# Shaping an antibody interface on acyl carrier protein

The target is a Mycoplasmopsis acyl carrier protein (ACP), a small protein that carries growing fatty acid chains. The binding site spans a helical face and its neighboring loops.

Target sequence: MNTREIIIKKLQNLTKVKFNEDSLLEDLKIDSLDLAELIIEAEQAFEISIDDNKLNDVKTVKDVILLIENSN

Starting antibody Fv: VH: EVQLVESGGGLVQPGGSLRLSCAASGFTFSFYVMNWVRQAPGKGLEWVGQIRTKANSYTTHYAESVKGRFTISRDDSKNSLYLQMNSLKTEDTAVYYCARIGILNGFLFYYWGQGTTVTVSS VL: DIVMTQTPLSLSVTPGQPASISCKSSQSLLSRTGFTFLNWVLQKPGQSPQRLIYEASNRFSGVPDRFSGSGSGTDFTLKISRVEAEDVGVYYCMQSYENHTFGQGTKLEIK

In silico complex, binder last:
């Protein structure tokens, strides 16, 4: 699975709400603690370090995917 | 840019009540878990409590030293965090900081406000 | 609550010399996923606390490389390889494993 597919699968485990890339994280019933767990797993799995300054602008599923993809 | 500005501190007698506010800007406040931390004069930092978001039904957690007396709340429409302090004791005298939990790497307090001073004295 | 114990409680250091601060937790801060919930913060005189180290050894953006953290489980160390005047303040370790608690603080002063 590519990075995008892995992140979407992890998000599916964090929420029961159906979503697409344009969905807001808050509508998925995900908060900053939930996202932090996903990001920690992604940093370990992809051996990357995600710039915390860019997290302030994260709002959608697409934002999370791009943040992780651009950190490789 | 992330900004956190506390207000509402002051002088209050033991047994009294006080409500602190924290105005947040520069981030999507409704997404972030928020904390209160305090520092008594000449002492170290002490975590007071935490409030989660609507996604987690605004669940709160408190330090034993304040449980039952302090209530954390938030108003996401006003980007504001609150600390209701009841049955105040002289031991509650401190600078109170609003702190945003970081999303990254260990849930560290990423951003701190400048603090507001609470003095509990006769 | 997890008790965090720092030693020493104060340091007086000649500029350019190293400094070392120990932090011990009353229980392991290592999660089942392998993440260590130990952080270091600095409070400079008259200022709010500022972040230094996360996950025991990782520097936050903008923190000079003369700061390094190490340790695991219950024993942790913050080192400053060459102390500078701007490093003056109180250093706290903090656990974020359960209900967040701080060490007593270590005051760093310049001789």
């Amino acid at each position: 699975m590519n990075t995008r597919e892995i992140i979407i699968k992890k998000l599916q485990n964090l929420t029961k709400v159906k979503f697409n890339e344009d969905s807001l994280l808050e509508d998925l019933k995900i908060d900053s603690l939930d996202l932090a767990e996903l990001i920690i797993e992604a940093e370990q799995a992809f051996e990357i370090s995600i710039d915390d300054n860019k997290l302030n602008d994260v709002k959608t599923v697409k934002d999370v995917i791009l943040l992780i993809e651009n950190s490789n | 840019e992330v900004q956190l500005v506390e207000s509402g501190g002051g002088l209050v007698q033991p047994g009294g009540s006080l409500r602190l506010s924290c105005a947040a800007s520069g981030f999507t406040f409704s997404f972030y878990v928020m904390n209160w931390v305090r520092q008594a004069p000449g002492k170290g930092l002490e975590w007071v409590g935490q409030i989660r978001t609507k996604a987690n039904s605004y669940t709160t957690h408190y330090a034993e030293s304040v449980k039952g007396r302090f209530t954390i709340s938030r108003d996401d429409s006003k980007n504001s965090l609150y600390l209701q302090m009841n049955s105040l004791k002289t031991e509650d005298t401190a600078v109170y900081y609003c702190a945003r939990i970081g999303i990254l790497n260990g849930f560290l307090f990423y951003y701190w406000g400048q603090g507001t001073t609470v003095t509990v004295s006769s | 609550d997890i008790v965090m114990t720092q030693t020493p409680l104060s340091l007086s250091v000649t500029p350019g010399q190293p400094a070392s601060i120990s932090c011990k937790s009353s229980q392991s801060l290592l999660s089942r996923t392998g993440f260590t919930f130990l952080n270091w913060v600095l409070q400079k005189p008259g200022q709010s606390p500022q972040r230094l180290i996360y996950e025991a050894s990782n520097r936050f953006s903008g923190v000079p490389d003369r700061f390094s953290g190490s340790g695991s489980g219950t024993d942790f160390t913050l080192k400053i390889s060459r102390v500078e005047a701007e490093d003056v303040g109180v250093y706290y370790c903090m656990q974020s494993y359960e209900n967040h608690t701080f060490g007593q603080g270590t005051k760093l002063e310049i001789k």

Every structure and effect on binding here is computed by a predictive model, not measured. H: and L: mark the binder's heavy and light chains, numbered sequentially; unprefixed residues belong to ACP. Each round edits the baseline, the best design so far.

## The heavy-chain loops

What happens with H:A55E and H:Y111E? H:Ala55 rests against Lys29 and Ile30, while H:Tyr111 hydrogen-bonds to Asn56. Predicted affinity falls sharply, and no reliable pose emerges. Two added negative charges may suit this acidic target poorly.

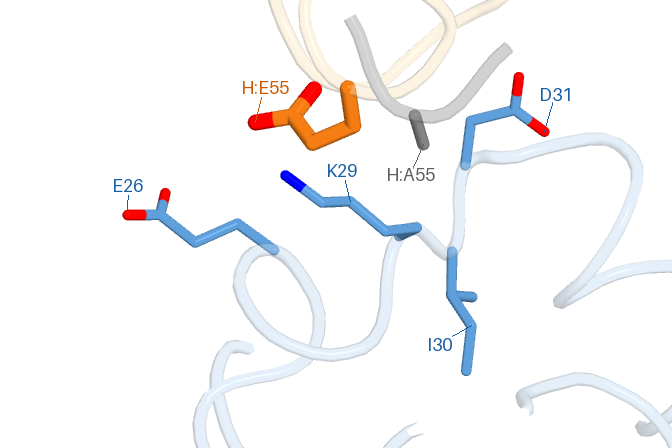
H:A55E beside Lys29 and Ile30, with the old side chain gray, the new one orange and target residues blue. Dashes in these pictures mark polar contacts in a single prediction; only those that persist from model to model count as bonds in the text.

How do H:R52E and H:Y111F fare? H:Arg52 forms salt bridges with Asp31 and Asp34, and H:Tyr111 bonds to Asn56. The pair comes out far behind in the prediction, with no dependable structure. Placing glutamate beside two aspartates is a likely cause, though losing the tyrosine hydroxyl may contribute.

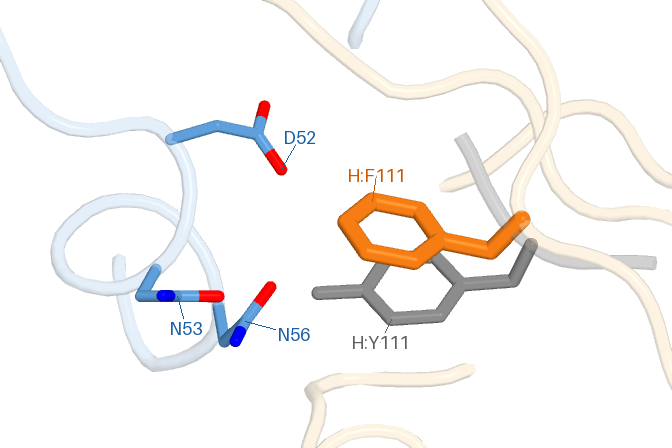
H:Y111F near Asp52, Asn53 and Asn56.

What about H:L104T, H:N105Q and H:F107L in CDR-H3? H:Leu104 contacts Ile50, Asp52 and Leu55, H:Asn105 grazes Ile40, and H:Phe107 covers Leu33 and Ala36. Predicted affinity rises greatly, and this becomes the baseline. H:Thr104 hydrogen-bonds to Asp52 and the Ile50 backbone, H:Gln105 bonds to Glu43 and Ser49, and H:Leu107 meets Leu33 and Ile40. Together they probably satisfy polar groups while preserving hydrophobic contact.

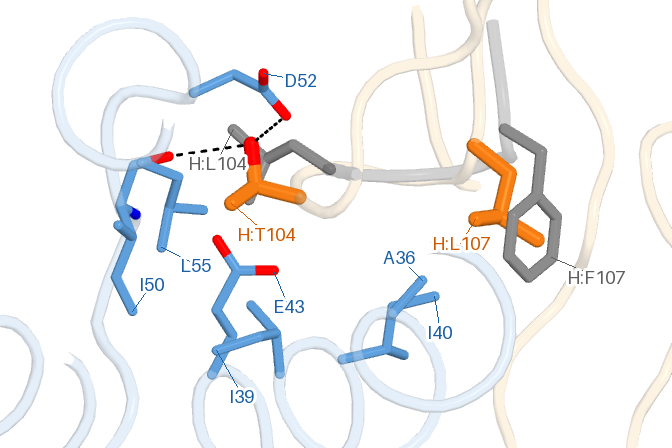
H:L104T and H:F107L among Ile40, Ile50 and Asp52.

What follows from H:Q105E, H:L107Y and H:Y110L? H:Gln105 bonds to Glu43 and Ser49, H:Leu107 touches Leu33 and Ile40, and H:Tyr110 leans on Asp52. The variant underperforms in silico. H:Tyr107 adds Ala36, but H:Glu105 loses its bonds, H:Leu110 disengages, and H:Thr104 drops a bond to Asp52. Repulsion between H:Glu105 and nearby acids is plausible.

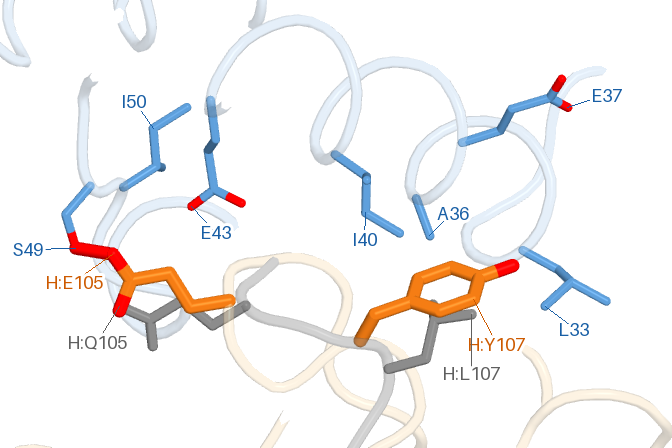
H:L107Y and H:Q105E with Leu33, Ala36, Glu43 and Ser49.

## In and around CDR-H3

How does ACP respond to H:G106R and L:E55R? H:Gly106 has no lasting contact, and L:Glu55 only brushes Gln44. Predicted affinity decreases. Neither arginine finds a partner, while H:Gln105 loses Ser49 and H:Leu107 loses Ile40, suggesting a disturbed loop.

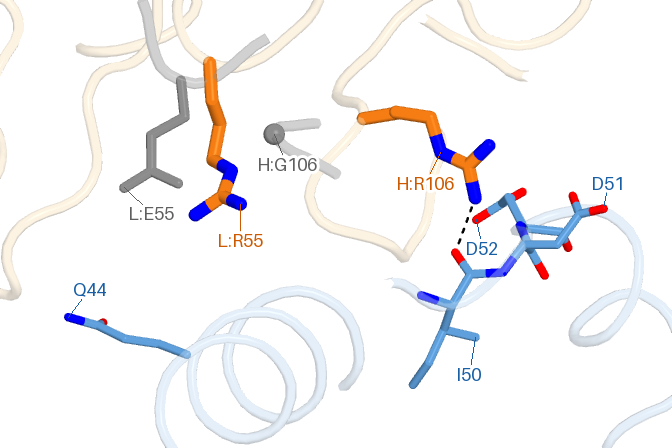
H:G106R and L:E55R with Gln44, Asp51 and Asp52.

What do H:I101N and H:Q105S do? H:Ile101 skims Leu33, and H:Gln105 bonds to Glu43 and Ser49. Predicted affinity is essentially unchanged, so the baseline stays. H:Asn101 makes no steady contact, while H:Ser105 bonds to Asp52, perhaps offsetting the lost bonds.

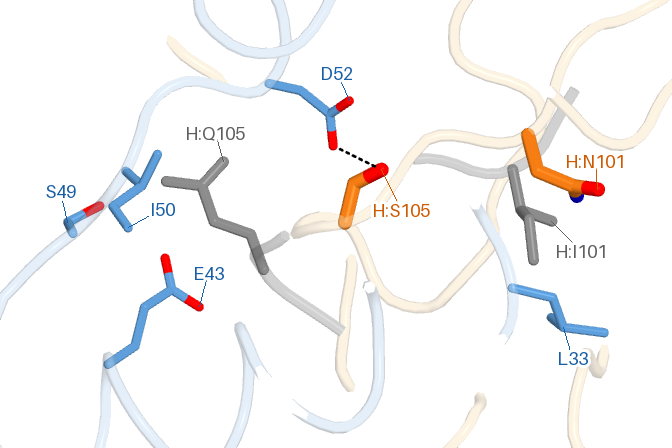
H:Q105S and H:I101N with Leu33, Glu43, Ser49 and Asp52.

## Around Asp31 and Ser32

Where do H:R52Y, H:T53L and L:Y54N lead? H:Arg52 pairs with Asp31 and Asp34, H:Thr53 hydrogen-bonds to Asp31, and L:Tyr54 grazes Ser49. The combination is computed to be strongly unfavorable, and its placement is uncertain. Stripping the aspartates of their partners is the likeliest explanation.

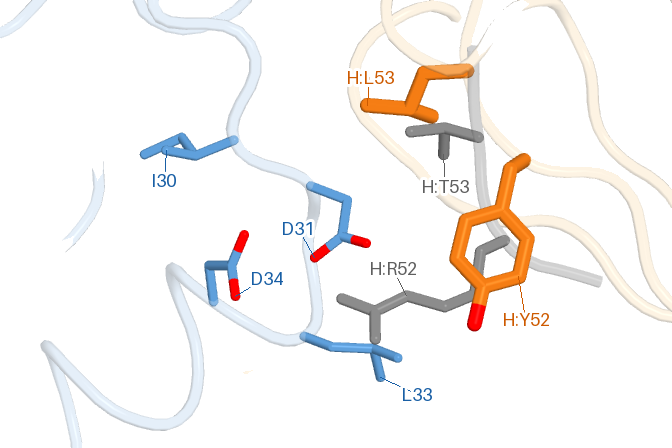
H:R52Y and H:T53L beside Asp31, Leu33 and Asp34.

And H:F31Y with H:Y32R, in CDR-H1? H:Phe31 nestles among Leu25, Ile30, Asp31, Ser32 and Leu35; H:Tyr32 touches Ser32 and bonds to the Leu55 backbone. Predicted affinity falls steeply. H:Tyr31 retains only Asp31 and Ser32, and H:Arg32 makes glancing contacts. The added hydroxyl at H:31 may fit its hydrophobic surroundings poorly, though either edit could be responsible.

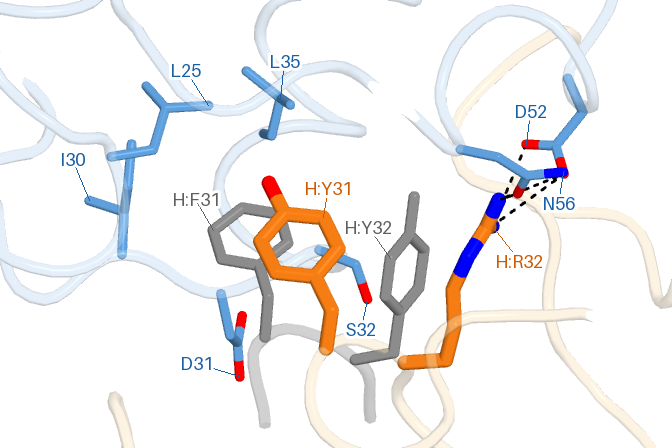
H:F31Y and H:Y32R with Leu25, Ile30, Ser32 and Leu35.

## The Leu33 helix and the Asp52 loop

What comes of H:L107Y and H:Y110D? H:Leu107 lies against Leu33 and Ile40, and H:Tyr110 against Asp52. This pair outperforms the baseline in silico and is carried forward. H:Tyr107 spans Leu33, Ala36, Glu37 and Ile40, while H:Phe27 and H:Thr28 gain contacts with Asp57. These gains may outweigh placing H:Asp110 near the like-charged Asp52, which loses its salt bridge to H:Arg100. Since H:L107Y also appeared in round 4, its companion edits evidently matter.

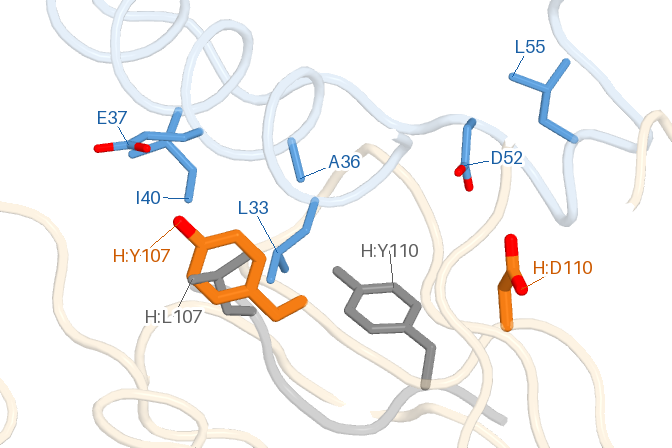
H:L107Y and H:Y110D with Leu33, Ala36, Glu37, Ile40 and Asp52.

How do H:Y32W and L:E55P compare? H:Tyr32 now hydrogen-bonds to Asp57 and the Val58 backbone, while L:Glu55 brushes Gln44. The design comes out behind in the prediction. H:Trp32 sits against Ser32 and Leu55, L:Pro55 has no steady partner, and H:Phe27 and H:Thr28 shift from Asp57 to Asn56. The tyrosine hydroxyl probably helps hold the Asp57 arrangement.

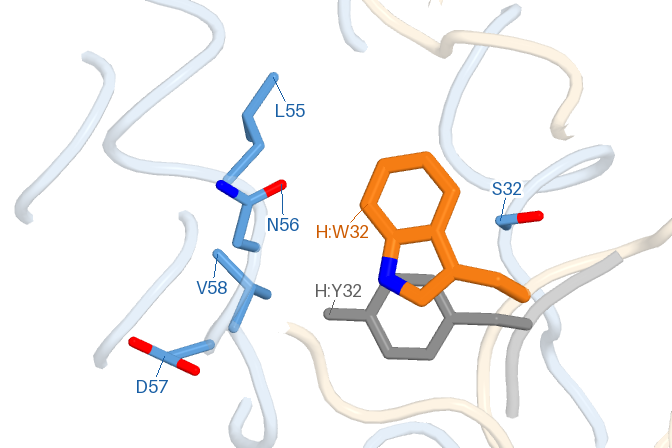
H:Y32W among Ser32, Leu55, Asp57 and Val58.

What is the effect of H:T53R, H:I103W and H:T104R? The threonines bond to Asp31 and Asp52 respectively, and H:Ile103 fits among Ser32, Leu35, Ile39, Leu55 and Val58. Predicted affinity decreases drastically, leaving no trustworthy pose. The larger side chains likely crowd these close-fitting sites, despite the arginines' complementary charge.

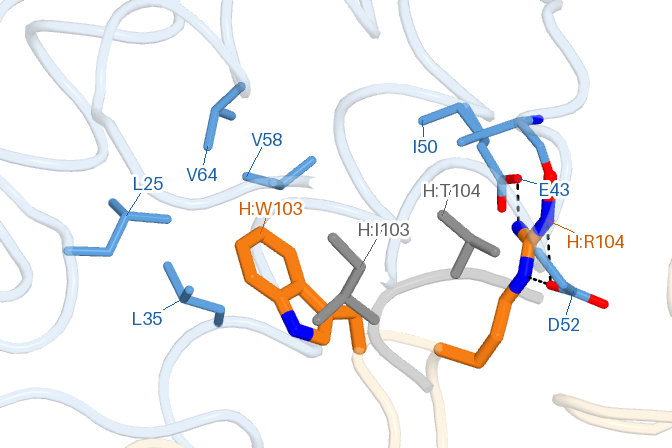
H:I103W and H:T104R with Leu35, Ile50, Asp52 and Val58.

## The rim of the interface

What changes with H:G106P, H:Y111H and L:G34P? The glycines lightly touch Ile40 and Gln44 respectively, and H:Tyr111 bonds to Asn56. The set is computed to be unfavorable. H:Pro106 rests on Ile40, L:Pro34 makes no stable contact, and H:His111 merely grazes Asn53. Losing the tyrosine's bond may matter, as may CDR-H1 slipping from Asp57 to Asn56.

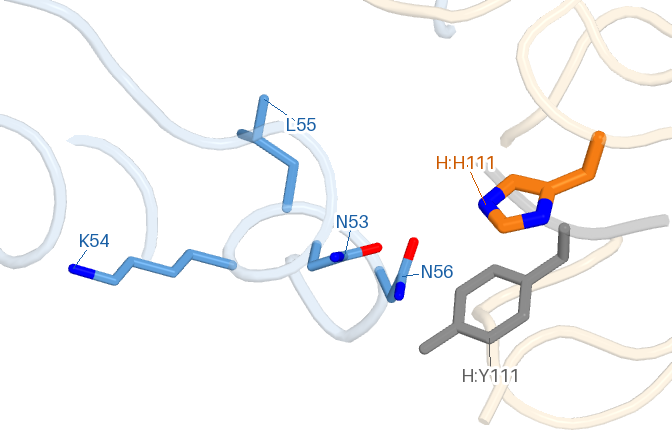
H:Y111H near Asn53 and Asn56.

How about H:Y32F, H:Q105E and L:T33K? H:Tyr32 bonds to Asp57 and Val58, H:Gln105 bonds to the Ile50 backbone, and L:Thr33 skims Ile40 and Gln44. Predicted affinity falls. L:Lys33 gains salt bridges with Glu37 and Glu41, but H:Phe32 lacks the hydroxyl's bonds and H:Glu105 approaches Asp52. Those costs probably exceed the gain.

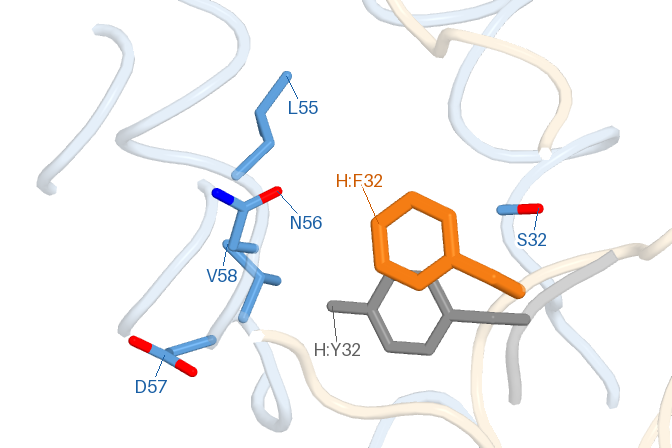
H:Y32F with Ser32, Asn56, Asp57 and Val58.

What results from H:F27W, H:F31Y and L:F37L? H:Phe27 contacts Asp57, H:Phe31 occupies the patch around Leu25 and Ile30, and L:Phe37 meets Ile40. In silico, the variant underperforms by a wide margin. H:Trp27 keeps Asp57, H:Tyr31 loses Ile30, and L:Leu37 scarcely reaches Ile40. These modest shifts do not explain so large a drop, although H:F31Y also accompanied the one in round 8.

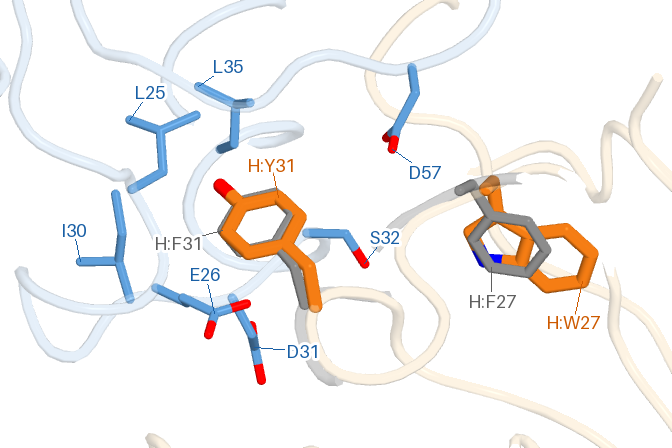
H:F31Y and H:F27W with Leu25, Ile30, Leu35 and Asp57.

Where do H:N56Y and L:Y54L leave the design? H:Asn56 sits just within reach of Asp31 and Asp34, and L:Tyr54 brushes Ser49 and Ile50. The prediction comes out about level, and the baseline stands. H:Tyr56 contacts both aspartates and bonds to Asp34, but L:Leu54 disengages, and H:Thr53 and H:Gln105 lose bonds to Asp31 and Ile50. Gains and losses may cancel.

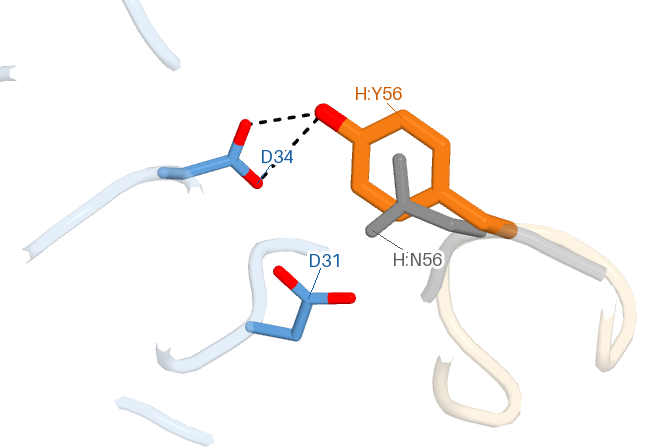
H:N56Y beside Asp31 and Asp34.

## The whole interface

The best design comes from round 9, with predicted affinity far above the start. Relative to that sequence, it carries H:L104T, H:N105Q, H:F107Y and H:Y110D.

Final sequence: VH: EVQLVESGGGLVQPGGSLRLSCAASGFTFSFYVMNWVRQAPGKGLEWVGQIRTKANSYTTHYAESVKGRFTISRDDSKNSLYLQMNSLKTEDTAVYYCARIGITQGYLFDYWGQGTTVTVSS VL: DIVMTQTPLSLSVTPGQPASISCKSSQSLLSRTGFTFLNWVLQKPGQSPQRLIYEASNRFSGVPDRFSGSGSGTDFTLKISRVEAEDVGVYYCMQSYENHTFGQGTKLEIK

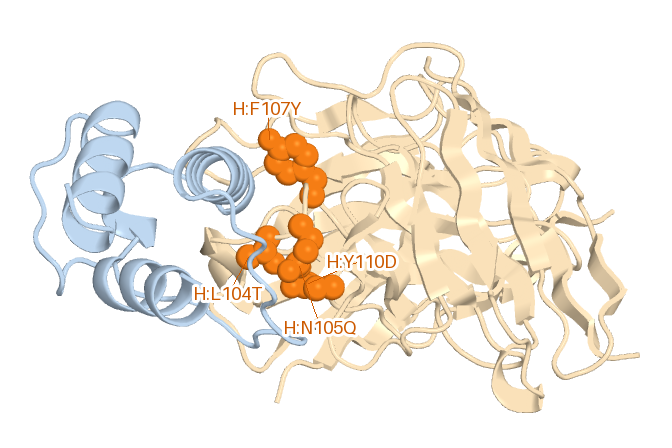
The final complex, with ACP pale blue, the binder pale orange and side chains that differ from the start as orange spheres.

What does this ACP want from a binder? Because the edits came in groups, individual preferences are inferred. The predictions favor hydrophobic side chains at the center: phenylalanine at H:31, isoleucine at H:103 and a tyrosine ring at H:107 across Leu33 and Ile40. Around them, they favor well-placed polar partners: H:Arg52 for Asp31 and Asp34, H:Thr53 for Asp31, compact H:Thr104 for Asp52, and tyrosine hydroxyls at H:32 and H:111 for Asp57 and Asn56. A neutral polar residue appears to suit H:105.

The predictions argue against glutamate near the target's acids, extra bulk at H:53, H:103 and H:104, tyrosine at H:31, and positive charge added without a partner in reach.